Scientist: What is this target, and where on it does the antibody sit?

Colleague: It is a LacI/GalR-like sensor domain-containing protein from Actinomycetes, possibly only one domain of it. Regulators of this family typically sense small molecules and control transcription in bacteria. The structures and the binding outcomes we discuss are all computed; none has been measured in a laboratory.

Scientist: Here are the sequences. HC is the heavy chain, LC the light chain, and numbers run straight along each chain as shown, not by an antibody scheme.
Target: MVQEASTATSEPVPRTRSVHRVPVPPVSRRAVDTDQAGGARDAVRHLLGLGHRTVWHLAGPPESFAAERRAAAWRATLRAAGRAVPPAVRGDWSAESGYLAGLRLAEEPGCTAVFAANDQMALGLLRALHERGRAVPGEVSVVGFDDIPESGSFIPPLTTVHQDFAEVGRRLVEGVLHQVRADAPRRGTALVPTRLVTRASTAPPPPG
Starting antibody, HC then LC: VH: DVQLQESGPGLVKPSQSLSLTCSVTGYSLDSHSLWNWIRQFPGNKLEWMGYISYDGKTFYNPSLKNRVSITRDTSKNQFFLKLNSVTAEDTARYYCTRRYSIFGYWGQGTLVTVSA VL: DIVMTQSQKFMSTSVGDRVSITCKASQNIYDLLAWYQQKPGQSPKLLIYSGDRRGTGVPDRFTGSGSGTDFTLTINNMKSEDLADYFCQQYLSKAPTFGAGTKLELK

Here is the predicted structure of the unmutated complex.
Amino acid sequence: MVQEASTATSEPVPRTRSVHRVPVPPVSRRAVDTDQAGGARDAVRHLLGLGHRTVWHLAGPPESFAAERRAAAWRATLRAAGRAVPPAVRGDWSAESGYLAGLRLAEEPGCTAVFAANDQMALGLLRALHERGRAVPGEVSVVGFDDIPESGSFIPPLTTVHQDFAEVGRRLVEGVLHQVRADAPRRGTALVPTRLVTRASTAPPPPG
Amino acid sequence: DVQLQESGPGLVKPSQSLSLTCSVTGYSLDSHSLWNWIRQFPGNKLEWMGYISYDGKTFYNPSLKNRVSITRDTSKNQFFLKLNSVTAEDTARYYCTRRYSIFGYWGQGTLVTVSA
Amino acid sequence: DIVMTQSQKFMSTSVGDRVSITCKASQNIYDLLAWYQQKPGQSPKLLIYSGDRRGTGVPDRFTGSGSGTDFTLTINNMKSEDLADYFCQQYLSKAPTFGAGTKLELK
């Protein structure tokens, strides 16, 4: 049986994946995913480390496993640091939804840092902040997620979390080959590490 | 604290230009925000006129295009309204305001009467 | 232009009442709506933003509700200091627009 894998991408694709159910003893399928929680934690810790009192979250849709893992990690990281958790603002992964969310976030008192759940929503957020006179990074810091090829060409170039999708694919193939050879089954979820890529969209909060 | 104060002539003749100054204290106008002019007519109707941003870009109410300009002098921390070719319909209380798209900081307003 | 309509220009009320002021947008503005209070001789004061969030220092008897095109400002347990003009404002567009206002008066 081919391994079911959750989608690790946060690009605006319309689905979360589930497939089929069978009664044979489950061939223990190793789910492979990127370290959603670790990436989100690193993004939030980066912003807290710059001196921001808290971090707002532009979250993906609640039906997405990746979106909910990132949102849960954002909340947990703020709580572990003793920081207030603002209400999340939701988008649908698209740049347009990031723009509309940005119009709301631009007016939030004390919002100096935003963790956007993917880079496309970060793009829309950057446009909204610019149009409404909130300087990035001078007033509002923005961190994205994915490190899409375009993210270094955003204005400003986007600090974001890199996901190694090629390594996810490699480990999925390796897991299938392991099961075919009837070796000892692997269990649980293998996590591909993520890393923060620092560019130009983050800075210490403004004084006062 | 951020404070905004309007100043300028209270009486302007028709066909002339209305010129107002907003003096800002407690905050540098080239740091952040949009710096706006809003007027309130007799009968209470509010009209947003335009802004100049912290980085010097302007955007004007399309209903006032060709008549309005907003400029600034960052060395004095002031921004300015000029409204050309005024008529009695431009009689209003003129406010300067600060923030992004919501107006959280207002001056006291200055009444400008357009009359012969 | 996005037209903001406050159909009631005047509303009569009494201290202690629950008062609801309505505002209708000519198109979907999502929740990008603010409410202002203006007392005689004063500048407008921000009460509500994002449709339902109170500004700094605004008492919790003021609540905002609605989304899309229909919005309501509600004053619970109306007090004499709440007698004022109330304006809605959309900020979806770069050119914000205001309703014509609703004046609260004593019965």

Colleague: The site combines helical residues, including L100, L103, R104, E107, E131 and R132, with loop residues such as E108, P109, G133, R134, A135 and E139. It is crowded with charge of both signs, beside a small greasy patch at L100 and L103. In the starting model, HC covers E107 and the stretch from R132 to E139, while LC covers the leucines, R104 and E108. This starting antibody is our first reference.

Scientist: The first mutation is in CDR-H3, I to V at position 102 of HC. What does it do?

Colleague: Predicted affinity is about the same, so the reference stays. HC I102 packs against target E107 and bonds to it through its backbone, and V102 does both. The likely reason is that valine is only slightly smaller and just as greasy.

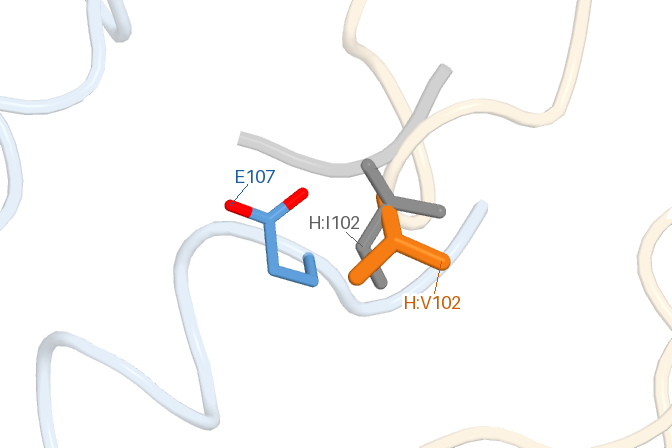
Close-up of I to V at position 102 of HC, with target residue E107; the old side chain is gray, the new one orange and the target blue. Here and below, any dashes link polar atoms that lie close in one sampled model; some don't hold up in repeat predictions, and the text doesn't count them.

Scientist: Next, in CDR-L3, S to D at position 93 of LC.

Colleague: This is a poorer predicted binder, and the reference is kept. S93 only grazes target R132, and so does D93. An acid near an arginine might be expected to help, but no firm contact forms, and the contacts don't explain the drop.

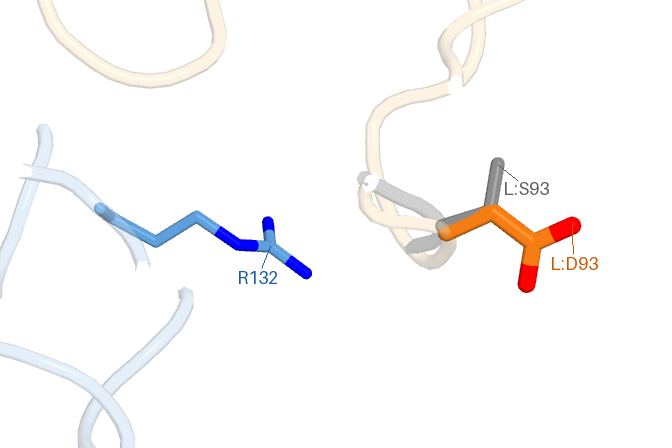
Close-up of S to D at position 93 of LC, with target residue R132.

Scientist: Then two mutations together in CDR-H3 of HC: Y to N at position 100 and G to R at position 104.

Colleague: The pair comes out ahead in the prediction and becomes the reference. Y100 packs across R132, G133, R134 and E139, with hydrogen bonds to R134 and E139. N100 covers less, touching R132 and R134, but its side chain bonds to the backbone of R132. At 104, glycine has no steady contact, whereas the new arginine's side chain bonds to the backbone of E107. That added bond may help, but the pair alone can't show which mutation deserves the credit.

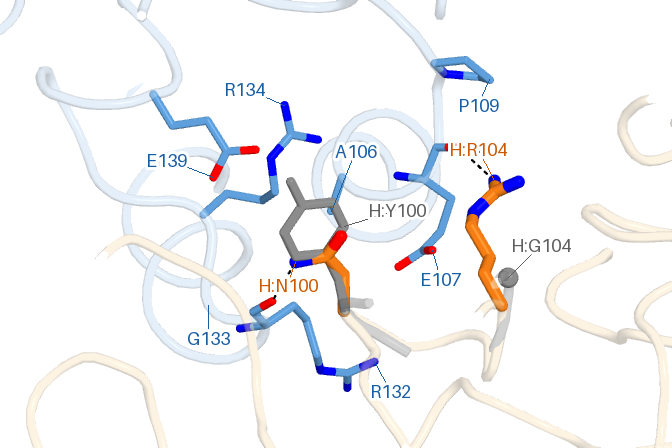
Close-up of Y to N at position 100 and G to R at position 104 of HC, with target residues A106, E107, P109, R132, G133, R134 and E139.

Scientist: On that reference, another HC pair: Y to L at position 54 in CDR-H2 and S to Y at position 101 in CDR-H3.

Colleague: The modelled interaction gets much weaker, so neither is carried forward. Beforehand, Y54 packs on G133 and A135, while S101 sits against E107 and hydrogen-bonds to both E107 and R132. Afterwards the model can't place either new side chain reliably. Tyrosine is far bulkier than serine, so crowding at 101 is a plausible cause, but the two changes are not separated.

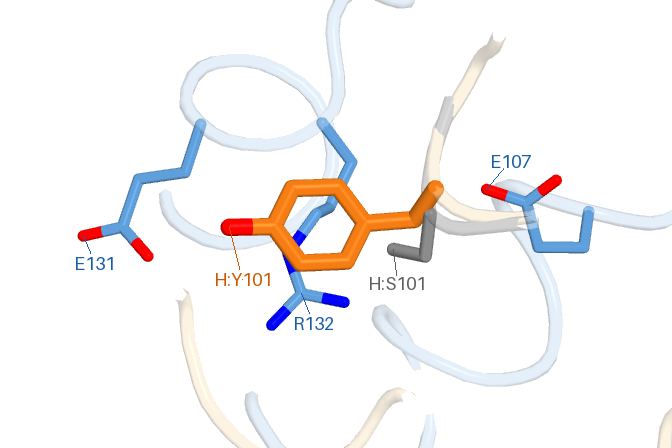
Close-up of S to Y at position 101 of HC, with target residues E107, E131 and R132.

Scientist: Back in CDR-L3, K to R at position 94 of LC?

Colleague: No real change is predicted, and the reference stands. K94 lies against target E131, and R94 does the same. Both side chains are long and positively charged, which probably makes them interchangeable beside an acid.

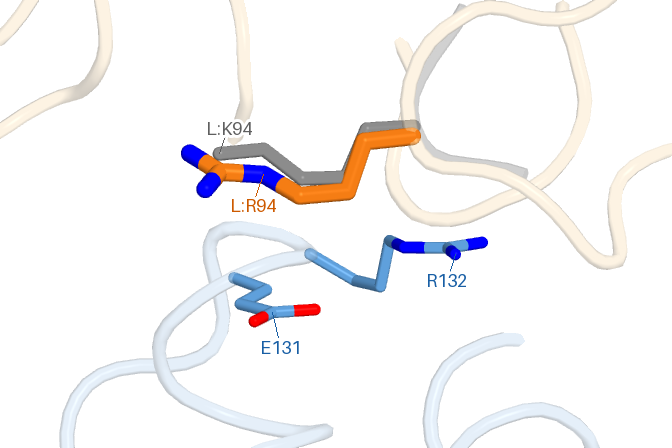
Close-up of K to R at position 94 of LC, with target residues E131 and R132.

Scientist: What about H to M at position 32 of HC, in CDR-H1, together with S to E at position 93 of LC?

Colleague: The double mutant is expected to be a weaker binder and is dropped. H32 both packs on and hydrogen-bonds to target E139; M32 keeps the packing but loses the bond, as its side chain is poorly suited to hydrogen bonding. That may contribute. E93, like the serine before it, makes only marginal contact with R132, and its share of the loss is unknown.

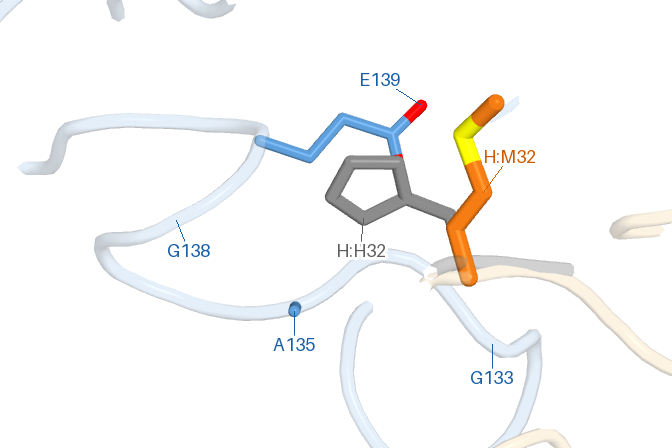
Close-up of H to M at position 32 of HC, with target residues G133, A135, G138 and E139.

Scientist: I to V at position 102 of HC comes up once more, now with N100 and R104 in place.

Colleague: It is again level with the reference, which doesn't change. Valine still packs on E107 and also bonds to it through its backbone, while HC R104 forms a salt bridge with the same glutamate. Those extra contacts bring no clear predicted gain. The two side chains are probably just too alike.

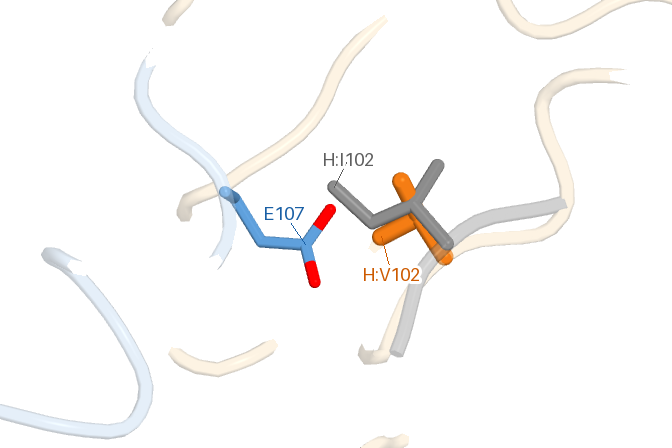
Close-up of I to V at position 102 of HC in the N100 and R104 background, with target residue E107.

Scientist: And I to H at that same position?

Colleague: Here predicted affinity is far lower, and I102 remains. H102 actually gains a side-chain hydrogen bond to E107, and HC R99 adds a salt bridge there. Yet N100 loses its contacts with R132 and R134. One reading is that the polar ring suits this spot less well than a greasy side chain and disturbs the rest of the loop.

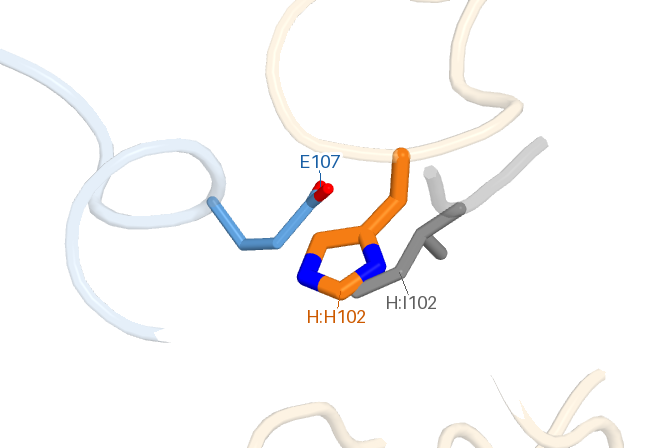
Close-up of I to H at position 102 of HC, with target residue E107.

Scientist: Next is H to S at position 32 of HC.

Colleague: It is a better predicted binder, so S32 joins N100 and R104 in the reference. H32 contacts only E139. S32 still packs on and bonds to that glutamate, and its side chain also hydrogen-bonds to the backbone of G133 and A135. A small polar side chain probably suits this loop, where backbone groups are within reach.

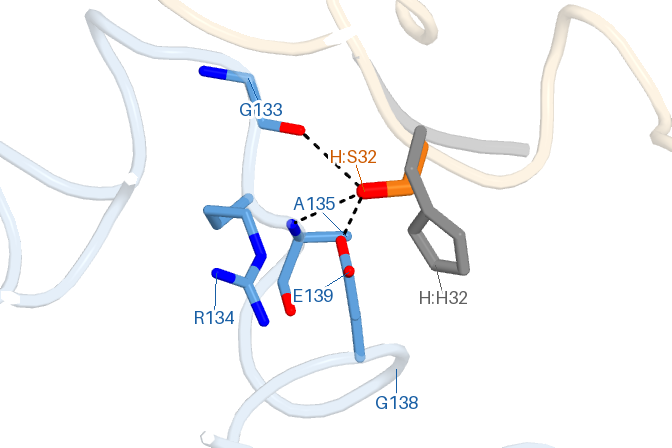
Close-up of H to S at position 32 of HC, with target residues G133, R134, A135, G138 and E139.

Scientist: In CDR-L3, Y to F at position 91 of LC?

Colleague: The prediction can't separate it from the reference, which is retained. Y91 packs on E107 and bonds to R132 through its backbone, and F91 keeps both contacts. The tyrosine hydroxyl makes no listed contact with the target, so losing it probably costs little.

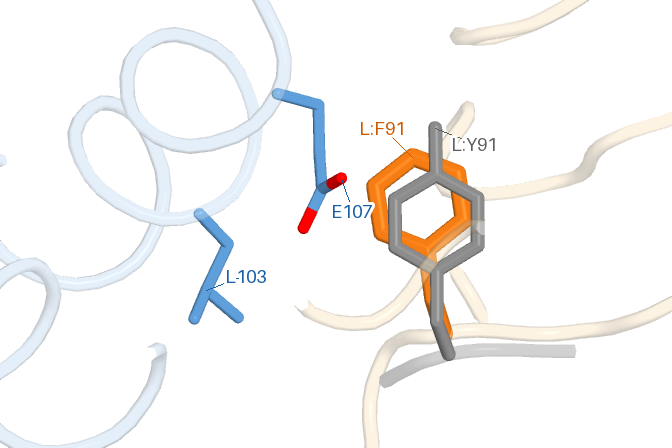
Close-up of Y to F at position 91 of LC, with target residues L103 and E107.

Scientist: I to V at position 102 of HC is tried on the S32 reference too.

Colleague: Predicted affinity holds steady, and isoleucine stays. V102 repeats the packing and backbone bond to E107. Around it, HC R104 gains a salt bridge with E107, while HC R99 loses one with E139 and S32 no longer packs on E139. These gains and losses may roughly cancel.

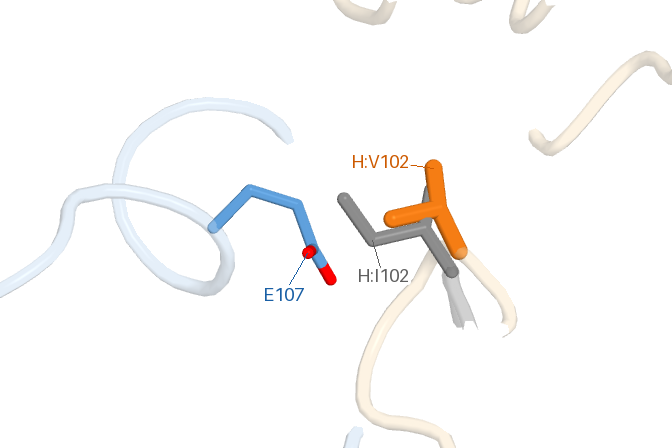
Close-up of I to V at position 102 of HC in the S32 background, with target residue E107.

Scientist: Then N to Y at position 100 of HC, which restores the original residue there but leaves R104 and S32.

Colleague: It ranks about level, and N100 is kept. Y100 regains the broad packing over R132, G133, R134 and E139, plus a hydrogen bond to E139. In exchange, the asparagine's bond to the R132 backbone goes, as does the S32 bond to the G133 backbone. Both residues seem workable here. That hints that R104 matters more in the earlier pair, though R104 is never tested alone.

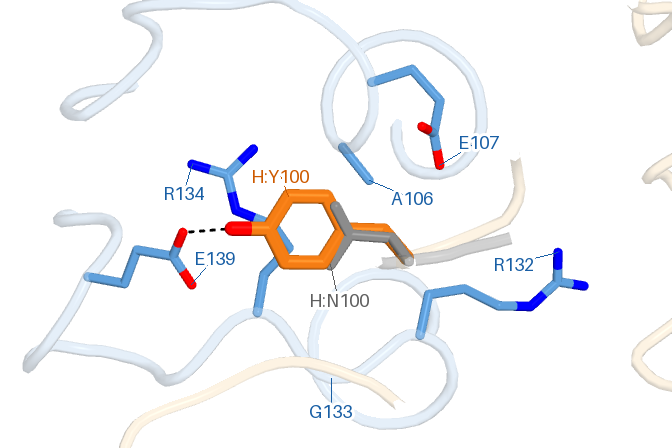
Close-up of N to Y at position 100 of HC, with target residues A106, E107, R132, G133, R134 and E139.

Scientist: Two more together: S to R at position 31 of HC, in CDR-H1, and K to R at position 94 of LC.

Colleague: Neither a gain nor a loss is predicted, so both are left out. S31 hardly meets A135, while R31 reaches out to hydrogen-bond with the backbone of P207. R94 settles against E131, where K94 has only loose contact. Perhaps these additions lie too far towards the edge to count for much.

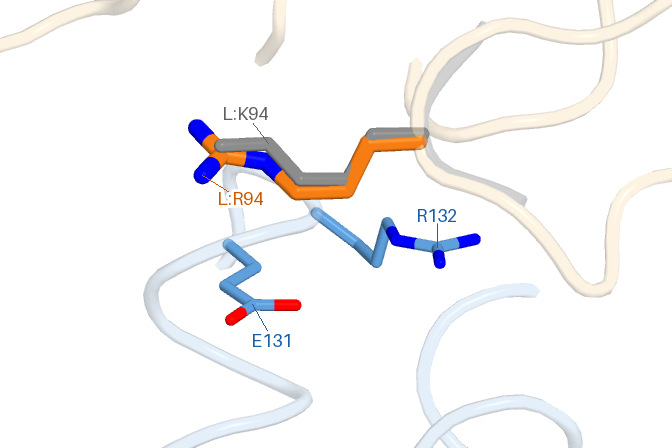
Close-up of K to R at position 94 of LC, tried with S to R at position 31 of HC, with target residues E131 and R132.

Scientist: And Y to F at position 91 with K to R at position 94, both in LC?

Colleague: The modelled interaction is about as strong as before, and the reference is unchanged. F91 keeps its backbone bond to R132 but loses the packing on E107; R94 gains packing on E131. Each swap preserves the main character of its side chain, aromatic in one case and positive in the other, which fits the flat result.

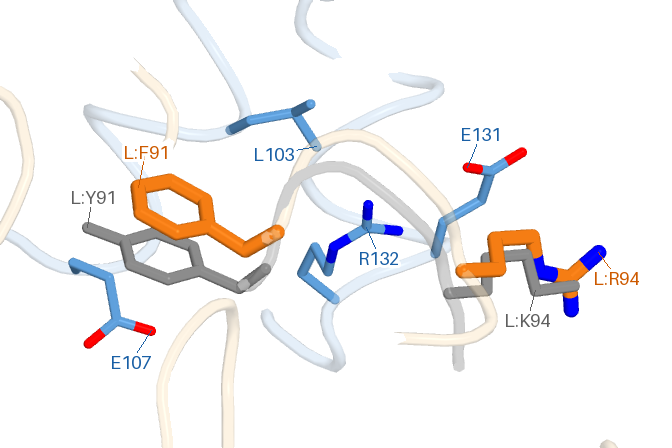
Close-up of Y to F at position 91 and K to R at position 94 of LC, with target residues L103, E107, E131 and R132.

Scientist: L to D at position 92 of LC, also in CDR-L3?

Colleague: It falls behind in the prediction, and L92 stays. The backbone bond to R132 survives the change, but elsewhere S32 of HC loses its packing on E139 and its bond to the G133 backbone. Placing a charge where a greasy side chain sat, close to the target's leucines, is a likely cost.

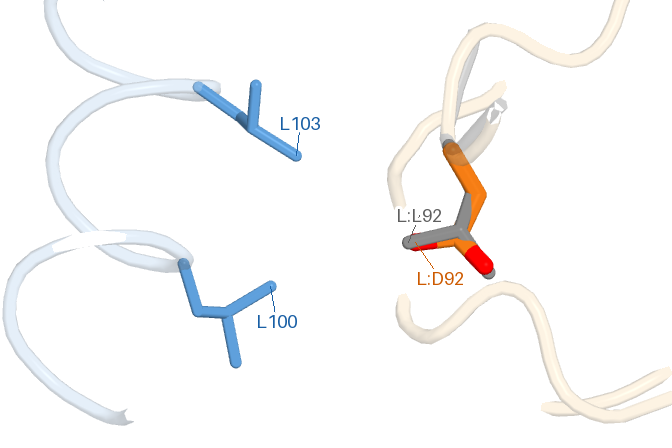
Close-up of L to D at position 92 of LC, with target residues L100 and L103.

Scientist: And in CDR-L1, L to W at position 32 of LC?

Colleague: This one is also a poorer predicted binder, and leucine is retained. L32 packs on L103, whereas W32 spreads over L100, L103 and R104. More contact doesn't bring a better prediction; the much larger ring system may simply fit badly.

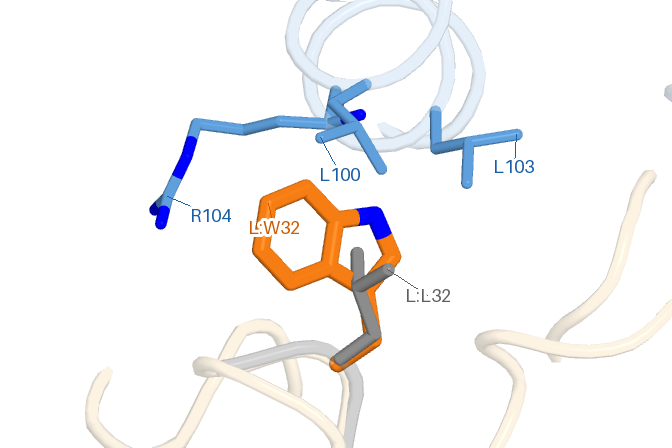
Close-up of L to W at position 32 of LC, with target residues L100, L103 and R104.

Scientist: That completes the set. Which design finishes on top?

Colleague: The reference carrying S32, N100 and R104, all in HC. It is predicted to be a far stronger binder than the starting antibody, with a confidently modelled interface, though whether it binds in reality is unknown.
Final antibody, HC then LC: VH: DVQLQESGPGLVKPSQSLSLTCSVTGYSLDSSSLWNWIRQFPGNKLEWMGYISYDGKTFYNPSLKNRVSITRDTSKNQFFLKLNSVTAEDTARYYCTRRNSIFRYWGQGTLVTVSA VL: DIVMTQSQKFMSTSVGDRVSITCKASQNIYDLLAWYQQKPGQSPKLLIYSGDRRGTGVPDRFTGSGSGTDFTLTINNMKSEDLADYFCQQYLSKAPTFGAGTKLELK

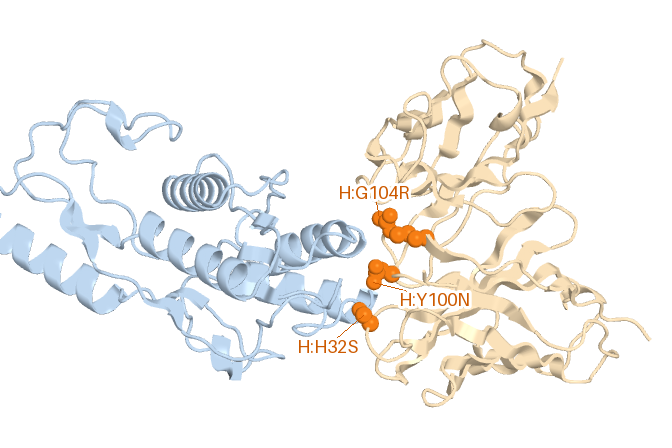
The whole final complex, with the target in pale blue, the binder in pale orange and the side chains that differ from the start as orange spheres.

Scientist: So what does this target want from a binder?

Colleague: On HC, the predictions favor a small polar residue at 32, near E139 and the backbone of G133 and A135. Methionine there does worse, though only in company with E93 of LC. At 102, facing E107, they favor a greasy isoleucine or valine and disfavor histidine. Position 100 accepts asparagine or tyrosine. Arginine at 104 looks useful beside E107, but it arrives together with N100, so its own effect is inferred. Y54 and S101 are best kept, since changing both is costly and the blame can't be divided.

Scientist: And on LC?

Colleague: Keep leucine at 32, against the target's leucine patch, and at 92; tryptophan at the first and aspartate at the second both cost predicted affinity. Position 91 takes tyrosine or phenylalanine, and 94 takes lysine or arginine, facing E131. At 93, keep serine: aspartate is worse, and glutamate is worse alongside M32 of HC. D31 and R53 form salt bridges with target R104 and E108, so their charges look worth preserving, although neither is varied here. The broader lesson is to match the site's charges and exposed backbone, and not to assume that a bulkier side chain or an extra contact will improve the prediction.